Tuning a nanobody against a Natrialbaceae cupin domain

A phenylalanine on a beta strand, with isoleucine, serine and threonine neighbours, marked the site addressed here. The target was a cupin domain-containing protein from Natrialbaceae, possibly just one domain of it, and the binder was a 119-residue nanobody. Every structure and binding outcome below is a prediction, with no measurement behind it.

Target sequence: MGSTSDQLAELAGEVFEFADLIDYQTGSIVSRTLVDEEAATLTVFALDDGQTISEHSAPHEATLQVLDGTGRVRIEDETYDLEAGEGIVFPANVPHAVEAPSRFKMLLTMIR

Starting nanobody: QVKLEESGGGLVQAGRSLRLSCAASEHLSRFNTMGWFRQAPGKERESVAVIFFVGDIASYADSVKGRFTISRDNAKKTLYLQMNSLKPEDTAVYYCAAIEYTGTKYDSWGQGTQVTVSS

Predicted structure:
Amino acid sequence: MGSTSDQLAELAGEVFEFADLIDYQTGSIVSRTLVDEEAATLTVFALDDGQTISEHSAPHEATLQVLDGTGRVRIEDETYDLEAGEGIVFPANVPHAVEAPSRFKMLLTMIR
Amino acid sequence: QVKLEESGGGLVQAGRSLRLSCAASEHLSRFNTMGWFRQAPGKERESVAVIFFVGDIASYADSVKGRFTISRDNAKKTLYLQMNSLKPEDTAVYYCAAIEYTGTKYDSWGQGTQVTVSS
């Protein structure tokens, strides 16, 4: 297992932009896990144009914050468009999906 | 260096199923993401199905949604792609790929396995 402490140590004491931690990759979604601990995860994603994270549910609440671009989120039958700086909470055990009508980056936080 | 090796490809009739396997030389915790890509002759390599390990979240190309399922077995250090209702347009070399736990790019790739779907 790689260590998230090494990643955090490289960032310690320096101002950074979360959106700069990951770059888009054409035709795909990529992610970078910043924290993966028993109590919490922190993951940045870059979704290229037209990419989707398929509908699923999880046993824990998760917070999505848009870092760059505009994202689309579906929770059950409701759809929300989010701009950079905006966020939404995915309730535990509720189906949701993420869509990128145009490319965007997000930070996903989960407390367990 | 982690090695990825695909298997399970072959010639199959349209409408039938195949299951691809990707064996890793190390425990899958070495990665944050694994996925399947494919490349047909004369075409660019394209993403087919990806699984993000944090949250066990999947992403599928539109052309395979509802037909293909990505999954993994940590104990066997293996990623799978179940391909149902195969079509001739699914014919391609299929590659397993992964992003290192602390990485941001697909830097681990298998050598590929051929899938040929006949009408």

Numbering is sequential along each chain, not an antibody scheme. Initially, the binder's CDR1 hydrogen-bonded to target Ser31, CDR2 lay against the strands around target Phe45, and CDR3 reached target Val30 and the N-terminal helix. Each mutant was made from the baseline, meaning the best design so far.

1. The Val54Asp + Ser59Ile mutant lost a great deal of predicted affinity. In CDR2, Val54 had rested on target Thr33 and Thr41, while Ser59 had hydrogen-bonded to the backbone of target Thr52. The mutant could not be placed reliably on the target, so its contacts offered no explanation. The baseline stayed.

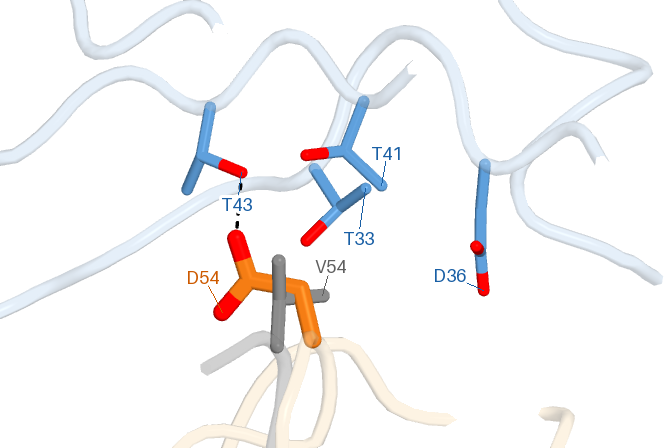
Val54Asp near target Thr33, Asp36, Thr41 and Thr43, with the old side chain gray, the new one orange and target residues blue. The close-ups each come from a single predicted structure, whose polar contacts are dashed; the description keeps to bonds found in a majority of the models.

2. Predicted affinity following Thr104Asn + Tyr106Trp turned out higher. In CDR3, Asn104 kept threonine's contact with target Arg32, left Ile22 and hydrogen-bonded to the Leu21 backbone. Trp106 covered target Val30 as tyrosine had, adding packing on Gln25 and hydrogen bonds to Gln25 and the Ile29 backbone. An indole offers both a broad face and an NH donor, which may have suited this spot, though the mutations were not separated. Both entered the baseline.

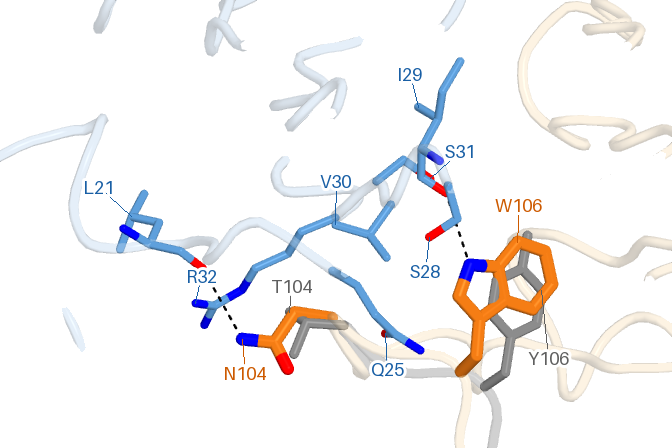
Thr104Asn + Tyr106Trp with target Leu21, Gln25, Ile29, Val30 and Arg32.

3. Checked in silico, Ala58His + Ser59Leu looked like a major downgrade. Binder Ala58 had paired backbone to backbone with target Ser54, whereas His58 made no lasting contact. Leu59 leaned on target Ile53 but lacked a hydroxyl for Thr52. Hydrophobic contact apparently could not replace this CDR2 hydrogen bonding, and the pair was dropped.

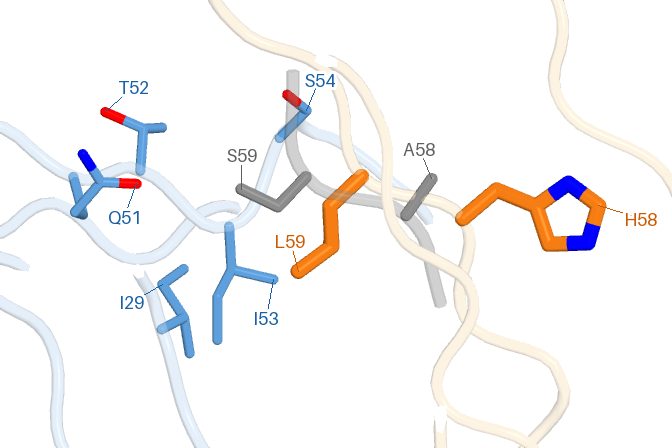
Ala58His + Ser59Leu beside target Thr52, Ile53 and Ser54.

4. Next to the baseline, Ile57Met was predicted to bind better. Isoleucine at this CDR2 position had packed only against target His56; methionine also reached Phe45, Ile53 and Leu108. Its longer, unbranched chain probably fitted into a hydrophobic patch that isoleucine fell short of. Met57 was carried forward.

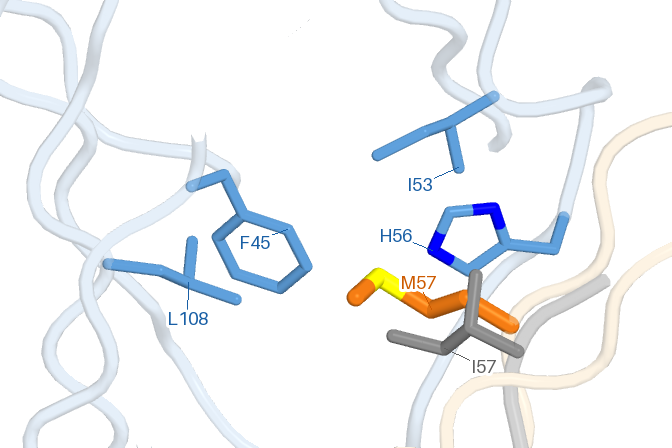
Ile57Met among target Phe45, Ile53, His56 and Leu108.

5. Introducing Val54His sharply lowered predicted affinity. Valine now sat against target Thr41 and Thr43, which histidine only grazed. The larger, polar ring seemed a poor match for a spot that accommodated a compact aliphatic group. Val54 stayed.

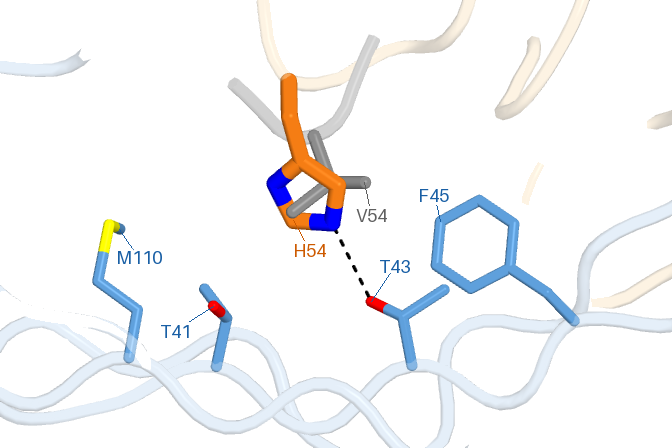
Val54His near target Thr41 and Thr43.

6. Asn32Tyr + Val54Pro came out far worse than the baseline in the predictions. In CDR1, Tyr32 exchanged asparagine's hydrogen bond to target Ser31 for packing on target Thr33. Pro54 held target Thr41 but not Thr43, and binder Tyr101 lost a hydrogen bond to target Asp36. Either mutation could have been responsible, and neither was kept.

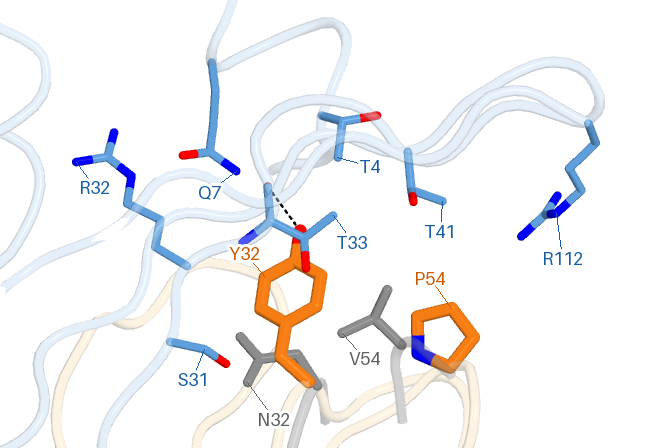
Asn32Tyr + Val54Pro with target Ser31, Thr33 and Thr41.

7. The Thr33Ile + Tyr101Asn mutant lost predicted affinity. Binder Thr33, in CDR1, had hydrogen-bonded to target Ser31, which isoleucine merely brushed. In CDR3, Tyr101 had lain against target Ser3, Thr4 and Asp36, hydrogen-bonding to the last; Asn101 made only a backbone hydrogen bond to target Gln7. Both losses plausibly contributed, and the baseline stood.

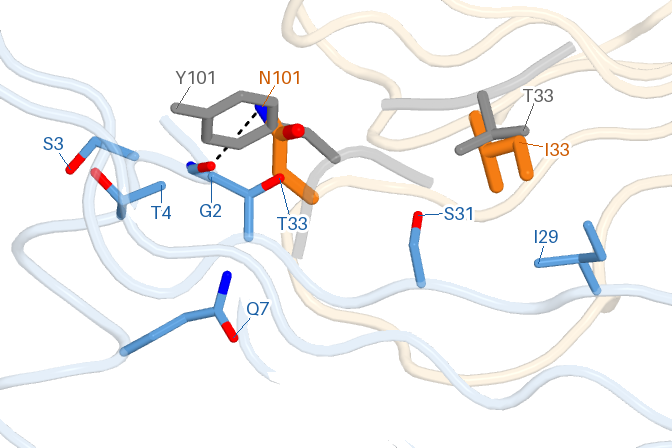
Thr33Ile + Tyr101Asn near target Ser3, Thr4, Gln7 and Ser31.

8. Computed affinity following Thr33Val turned out much lower. Valine has nearly threonine's shape, with a methyl replacing the hydroxyl, and the hydrogen bond to target Ser31 disappeared. That suggested the hydroxyl mattered, although the contacts did not explain why this cost more than the preceding double mutant. Threonine was retained.

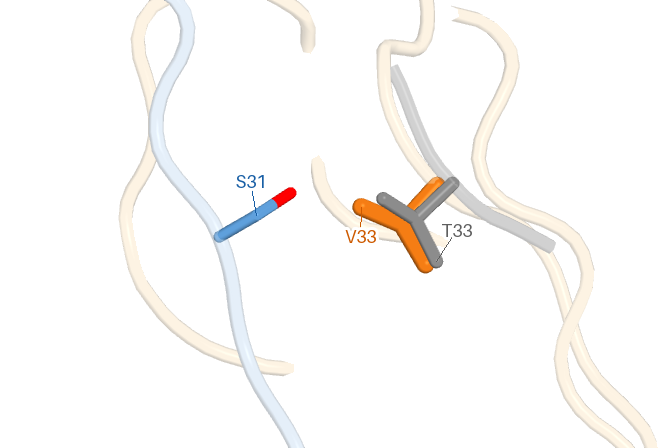
Thr33Val facing target Ser31.

9. Checked in silico, Gly55Pro looked like an upgrade. Glycine at this CDR2 position had scarcely reached target Met110, while proline packed on both Leu108 and Met110. Neighbouring binder Val54 picked up target Thr33 and Asp36, and traded its packing on Thr43 for a backbone hydrogen bond. The ring probably supplied hydrophobic surface while steadying the loop. Pro55 joined the baseline.

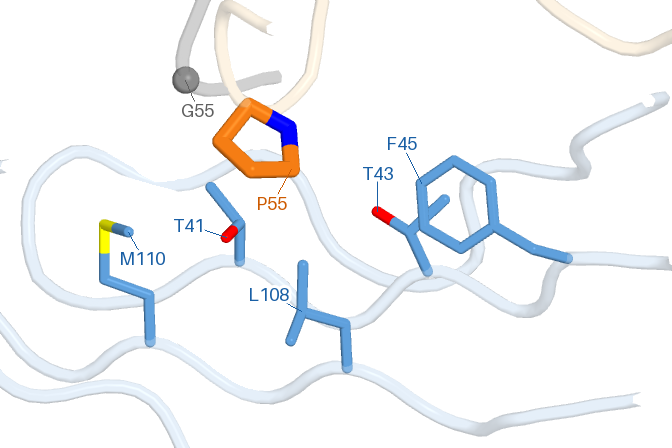
Gly55Pro near target Thr43, Leu108 and Met110.

10. Next to that baseline, Pro55Phe was predicted to bind worse. Phenylalanine kept target Leu108 and Met110 and added Thr43 and Phe45, but binder Val54 lost the contacts it had just gained. Extra bulk apparently came at the neighbour's expense, so proline stayed.

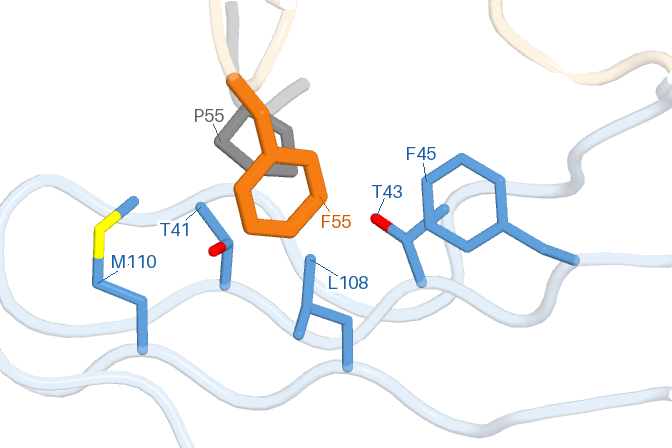
Pro55Phe with target Thr43, Phe45, Leu108 and Met110.

11. Introducing Val54Ser + Pro55Thr lowered predicted affinity. Thr55 still touched target Leu108 and Met110, and Ser54 hydrogen-bonded to target Thr33 and Thr43, but valine's packing was gone. Polar contacts may have been poor compensation for lost hydrophobic surface and proline's rigidity. Both mutations were discarded.

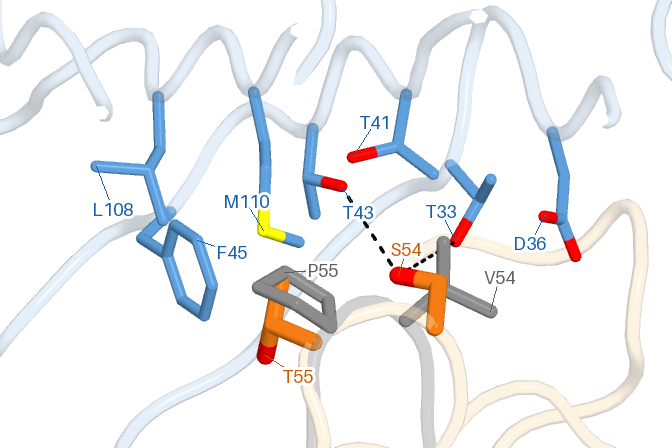
Val54Ser + Pro55Thr near target Thr33, Thr43, Leu108 and Met110.

12. Phe52Tyr fell far below the baseline in predicted binding. This CDR2 phenylalanine had packed on target Ile29, Ser31 and Phe45; tyrosine lost Ser31. Binder Ser59 and framework Lys65 also lost hydrogen bonds to target Thr52. The added hydroxyl probably fitted badly and nudged the loop, so Phe52 remained.

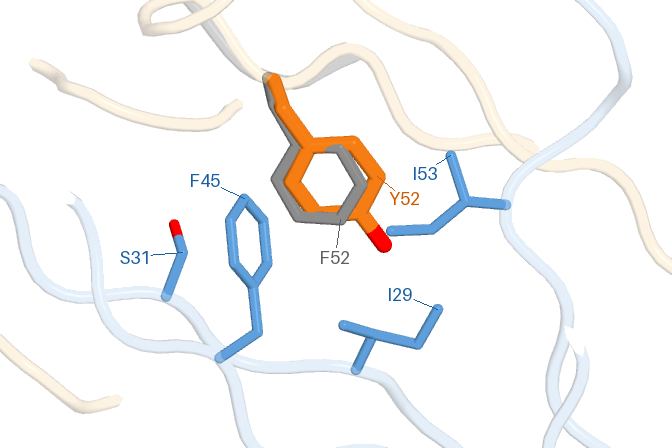
Phe52Tyr against target Ile29, Ser31 and Phe45.

13. The Ile99Asn mutant suffered a large loss of predicted affinity. Isoleucine in CDR3 had packed on target Val30, which asparagine hardly touched. Binder Asn32 gained hydrogen bonds, but Pro55 left target Met110 and Asn104 left target Arg32. A polar amide was presumably a poor partner for valine's methyl groups. Ile99 was kept.

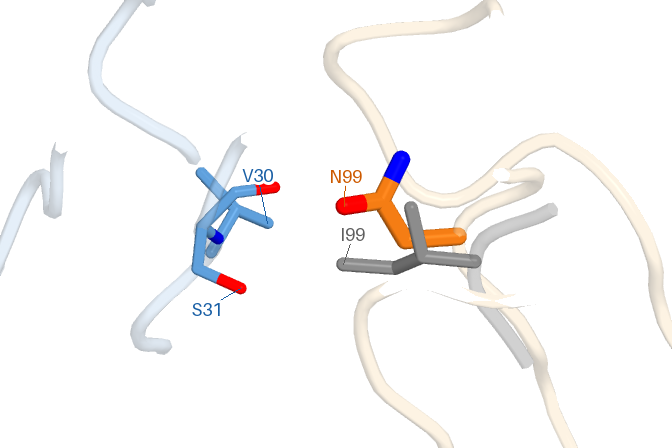
Ile99Asn beside target Val30 and Ser31.

14. Predicted affinity following Met57Thr + Trp106Met turned out far lower. Thr57 held none of methionine's contacts around target Phe45. Met106 retained packing on target Gln25 but lost Val30 and tryptophan's hydrogen bonds. The binder shifted on the target, perhaps because CDR2 and CDR3 were loosened together, and the baseline was unchanged.

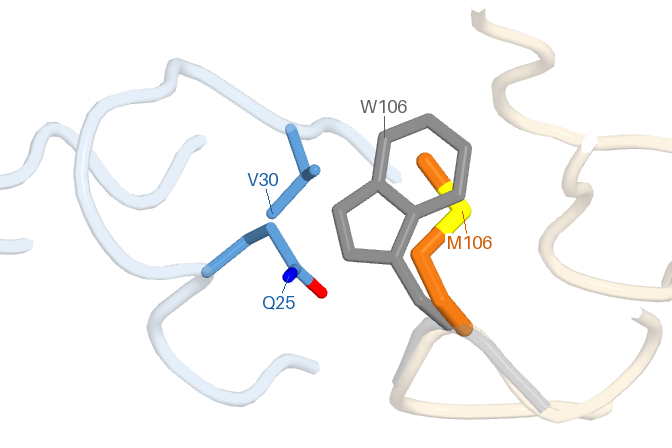
Trp106Met near target Gln25 and Val30, with the old binder laid onto the new pose.

15. Checked in silico, Val54Asn + Gly103Leu looked like a severe downgrade. Asn54 kept the backbone bond to target Thr43 and hydrogen-bonded to Asp36, but gave up packing on target Thr33 and Thr41. In CDR3, Gly103 had skimmed target Ser31 and Arg32, and leucine found no stable partner. Binder Trp106 also lost contacts, possibly because the loop needed glycine's flexibility. Neither mutation was adopted.

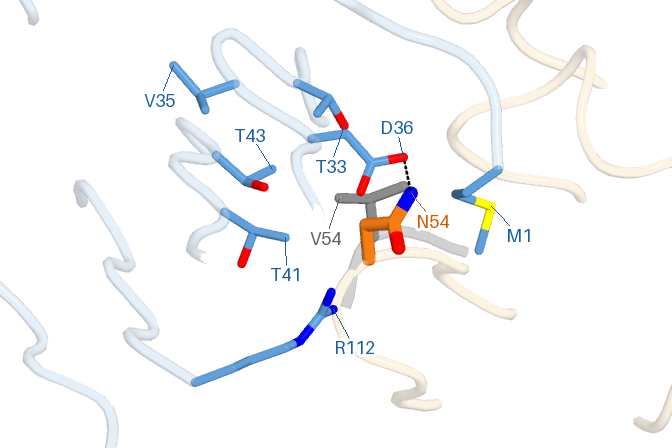
Val54Asn among target Thr33, Asp36, Thr41 and Thr43.

16. Next to the baseline, Thr33Val + Phe52Leu was predicted to bind far worse. Val33 packed on target Val30 and Ser31 without threonine's hydrogen bond. Leu52 kept phenylalanine's partners and added target Val30, but the binder moved, and its framework Phe37 and Ser47 left target Ser28. Thr33Val had already been costly alone, so leucine's share was unclear. The pair was set aside.

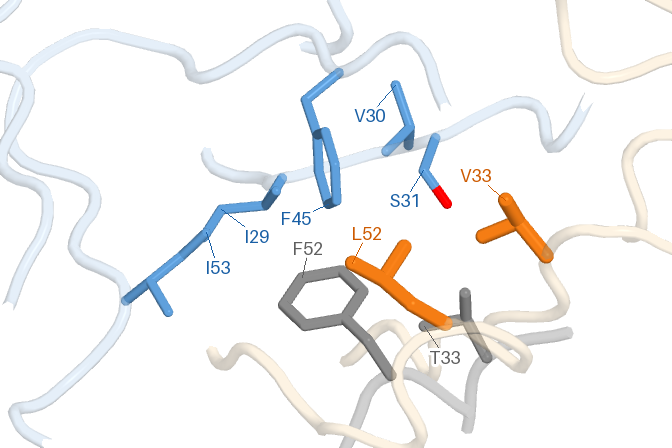
Thr33Val + Phe52Leu with target Ile29, Val30, Ser31 and Phe45.

17. Introducing Ile99Val + Tyr101Asn reduced predicted affinity. Valine, one carbon shorter, only just reached target Val30. Asn101 again exchanged tyrosine's contacts with target Ser3, Thr4 and Asp36 for a backbone bond to Gln7. Both side chains may simply have been too short, and the baseline held.

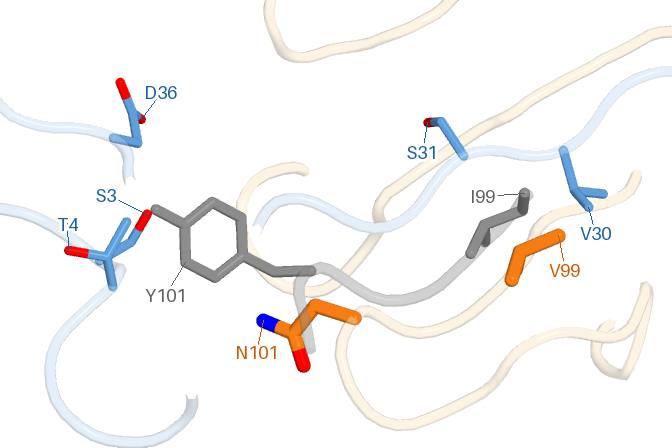
Ile99Val + Tyr101Asn near target Ser3, Thr4, Val30 and Asp36.

18. Asn32Asp + Lys105Arg was predicted to be much worse than the baseline. Asp32 lost the hydrogen bond to target Ser31, though it packed on Ser31 and Arg32 and bonded to target Thr33. CDR3 position 105 stayed peripheral with either residue. Unlike asparagine, aspartate's side chain cannot donate a hydrogen bond, but the contacts did not clearly account for so large a drop. Neither mutation was kept.

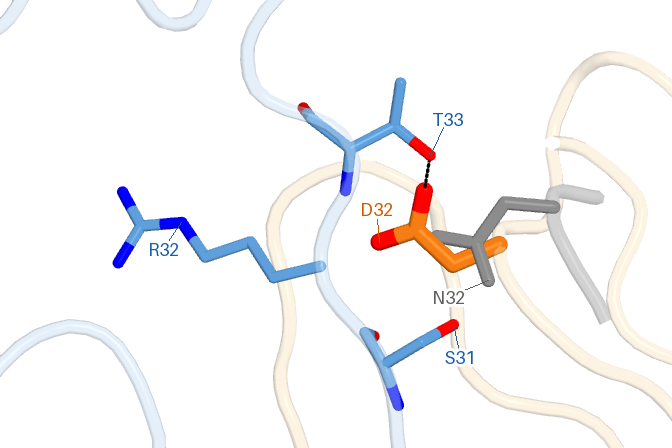
Asn32Asp beside target Ser31, Arg32 and Thr33.

19. The Ser59Asp mutant lost predicted affinity heavily. Aspartate abandoned the target Thr52 backbone, packing on Ile53 and hydrogen-bonding to Ser54 instead. Meanwhile binder Met57 lost target Phe45 and Leu108, and Pro55 lost Met110. The new bonds seemed to draw CDR2 off its hydrophobic patch, so Ser59 stayed.

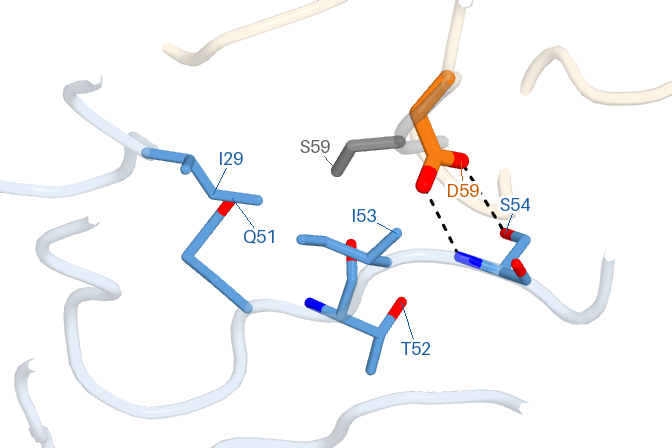
Ser59Asp near target Thr52, Ile53 and Ser54.

The best design overall was mutant 9, carrying Ile57Met + Gly55Pro + Thr104Asn + Tyr106Trp. It was predicted to bind far better than the starting nanobody, with a confidently modelled interface.

Final nanobody: QVKLEESGGGLVQAGRSLRLSCAASEHLSRFNTMGWFRQAPGKERESVAVIFFVPDMASYADSVKGRFTISRDNAKKTLYLQMNSLKPEDTAVYYCAAIEYTGNKWDSWGQGTQVTVSS

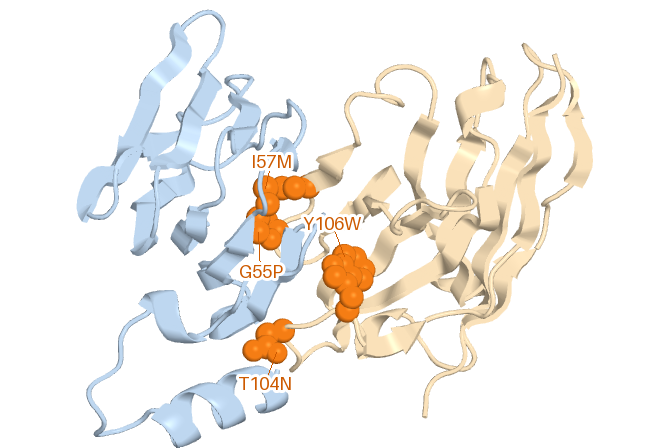
The whole final complex, with the target pale blue, the binder pale orange and side chains that differ from the start as orange spheres.

For this target, the predictions favored close-fitting nonpolar side chains in CDR2: Phe52 on target Ile29 and Phe45, compact Val54 by target Thr33 and Thr41, rigid Pro55 on target Leu108 and Met110, and flexible Met57 reaching target Phe45, Ile53 and Leu108. In CDR3, they favored Ile99 and Trp106 over target Val30, Asn104 by target Leu21 and Arg32, and Tyr101 between the N-terminal helix and target Asp36. The evidence for 101, 104 and 106 came only from paired mutations.

They also favored small, neutral hydrogen-bonding partners: binder Asn32 and Thr33 for target Ser31, Ser59 for the target Thr52 backbone, and the Ala58 backbone for target Ser54. The changes to avoid, by these predictions, were removing the hydroxyl at binder position 33, adding one at 52, putting polar groups at 54 or 99, a bulky aromatic at 55, or an acid at 59. New contacts were no guarantee of better predicted binding, especially when neighbouring residues lost theirs.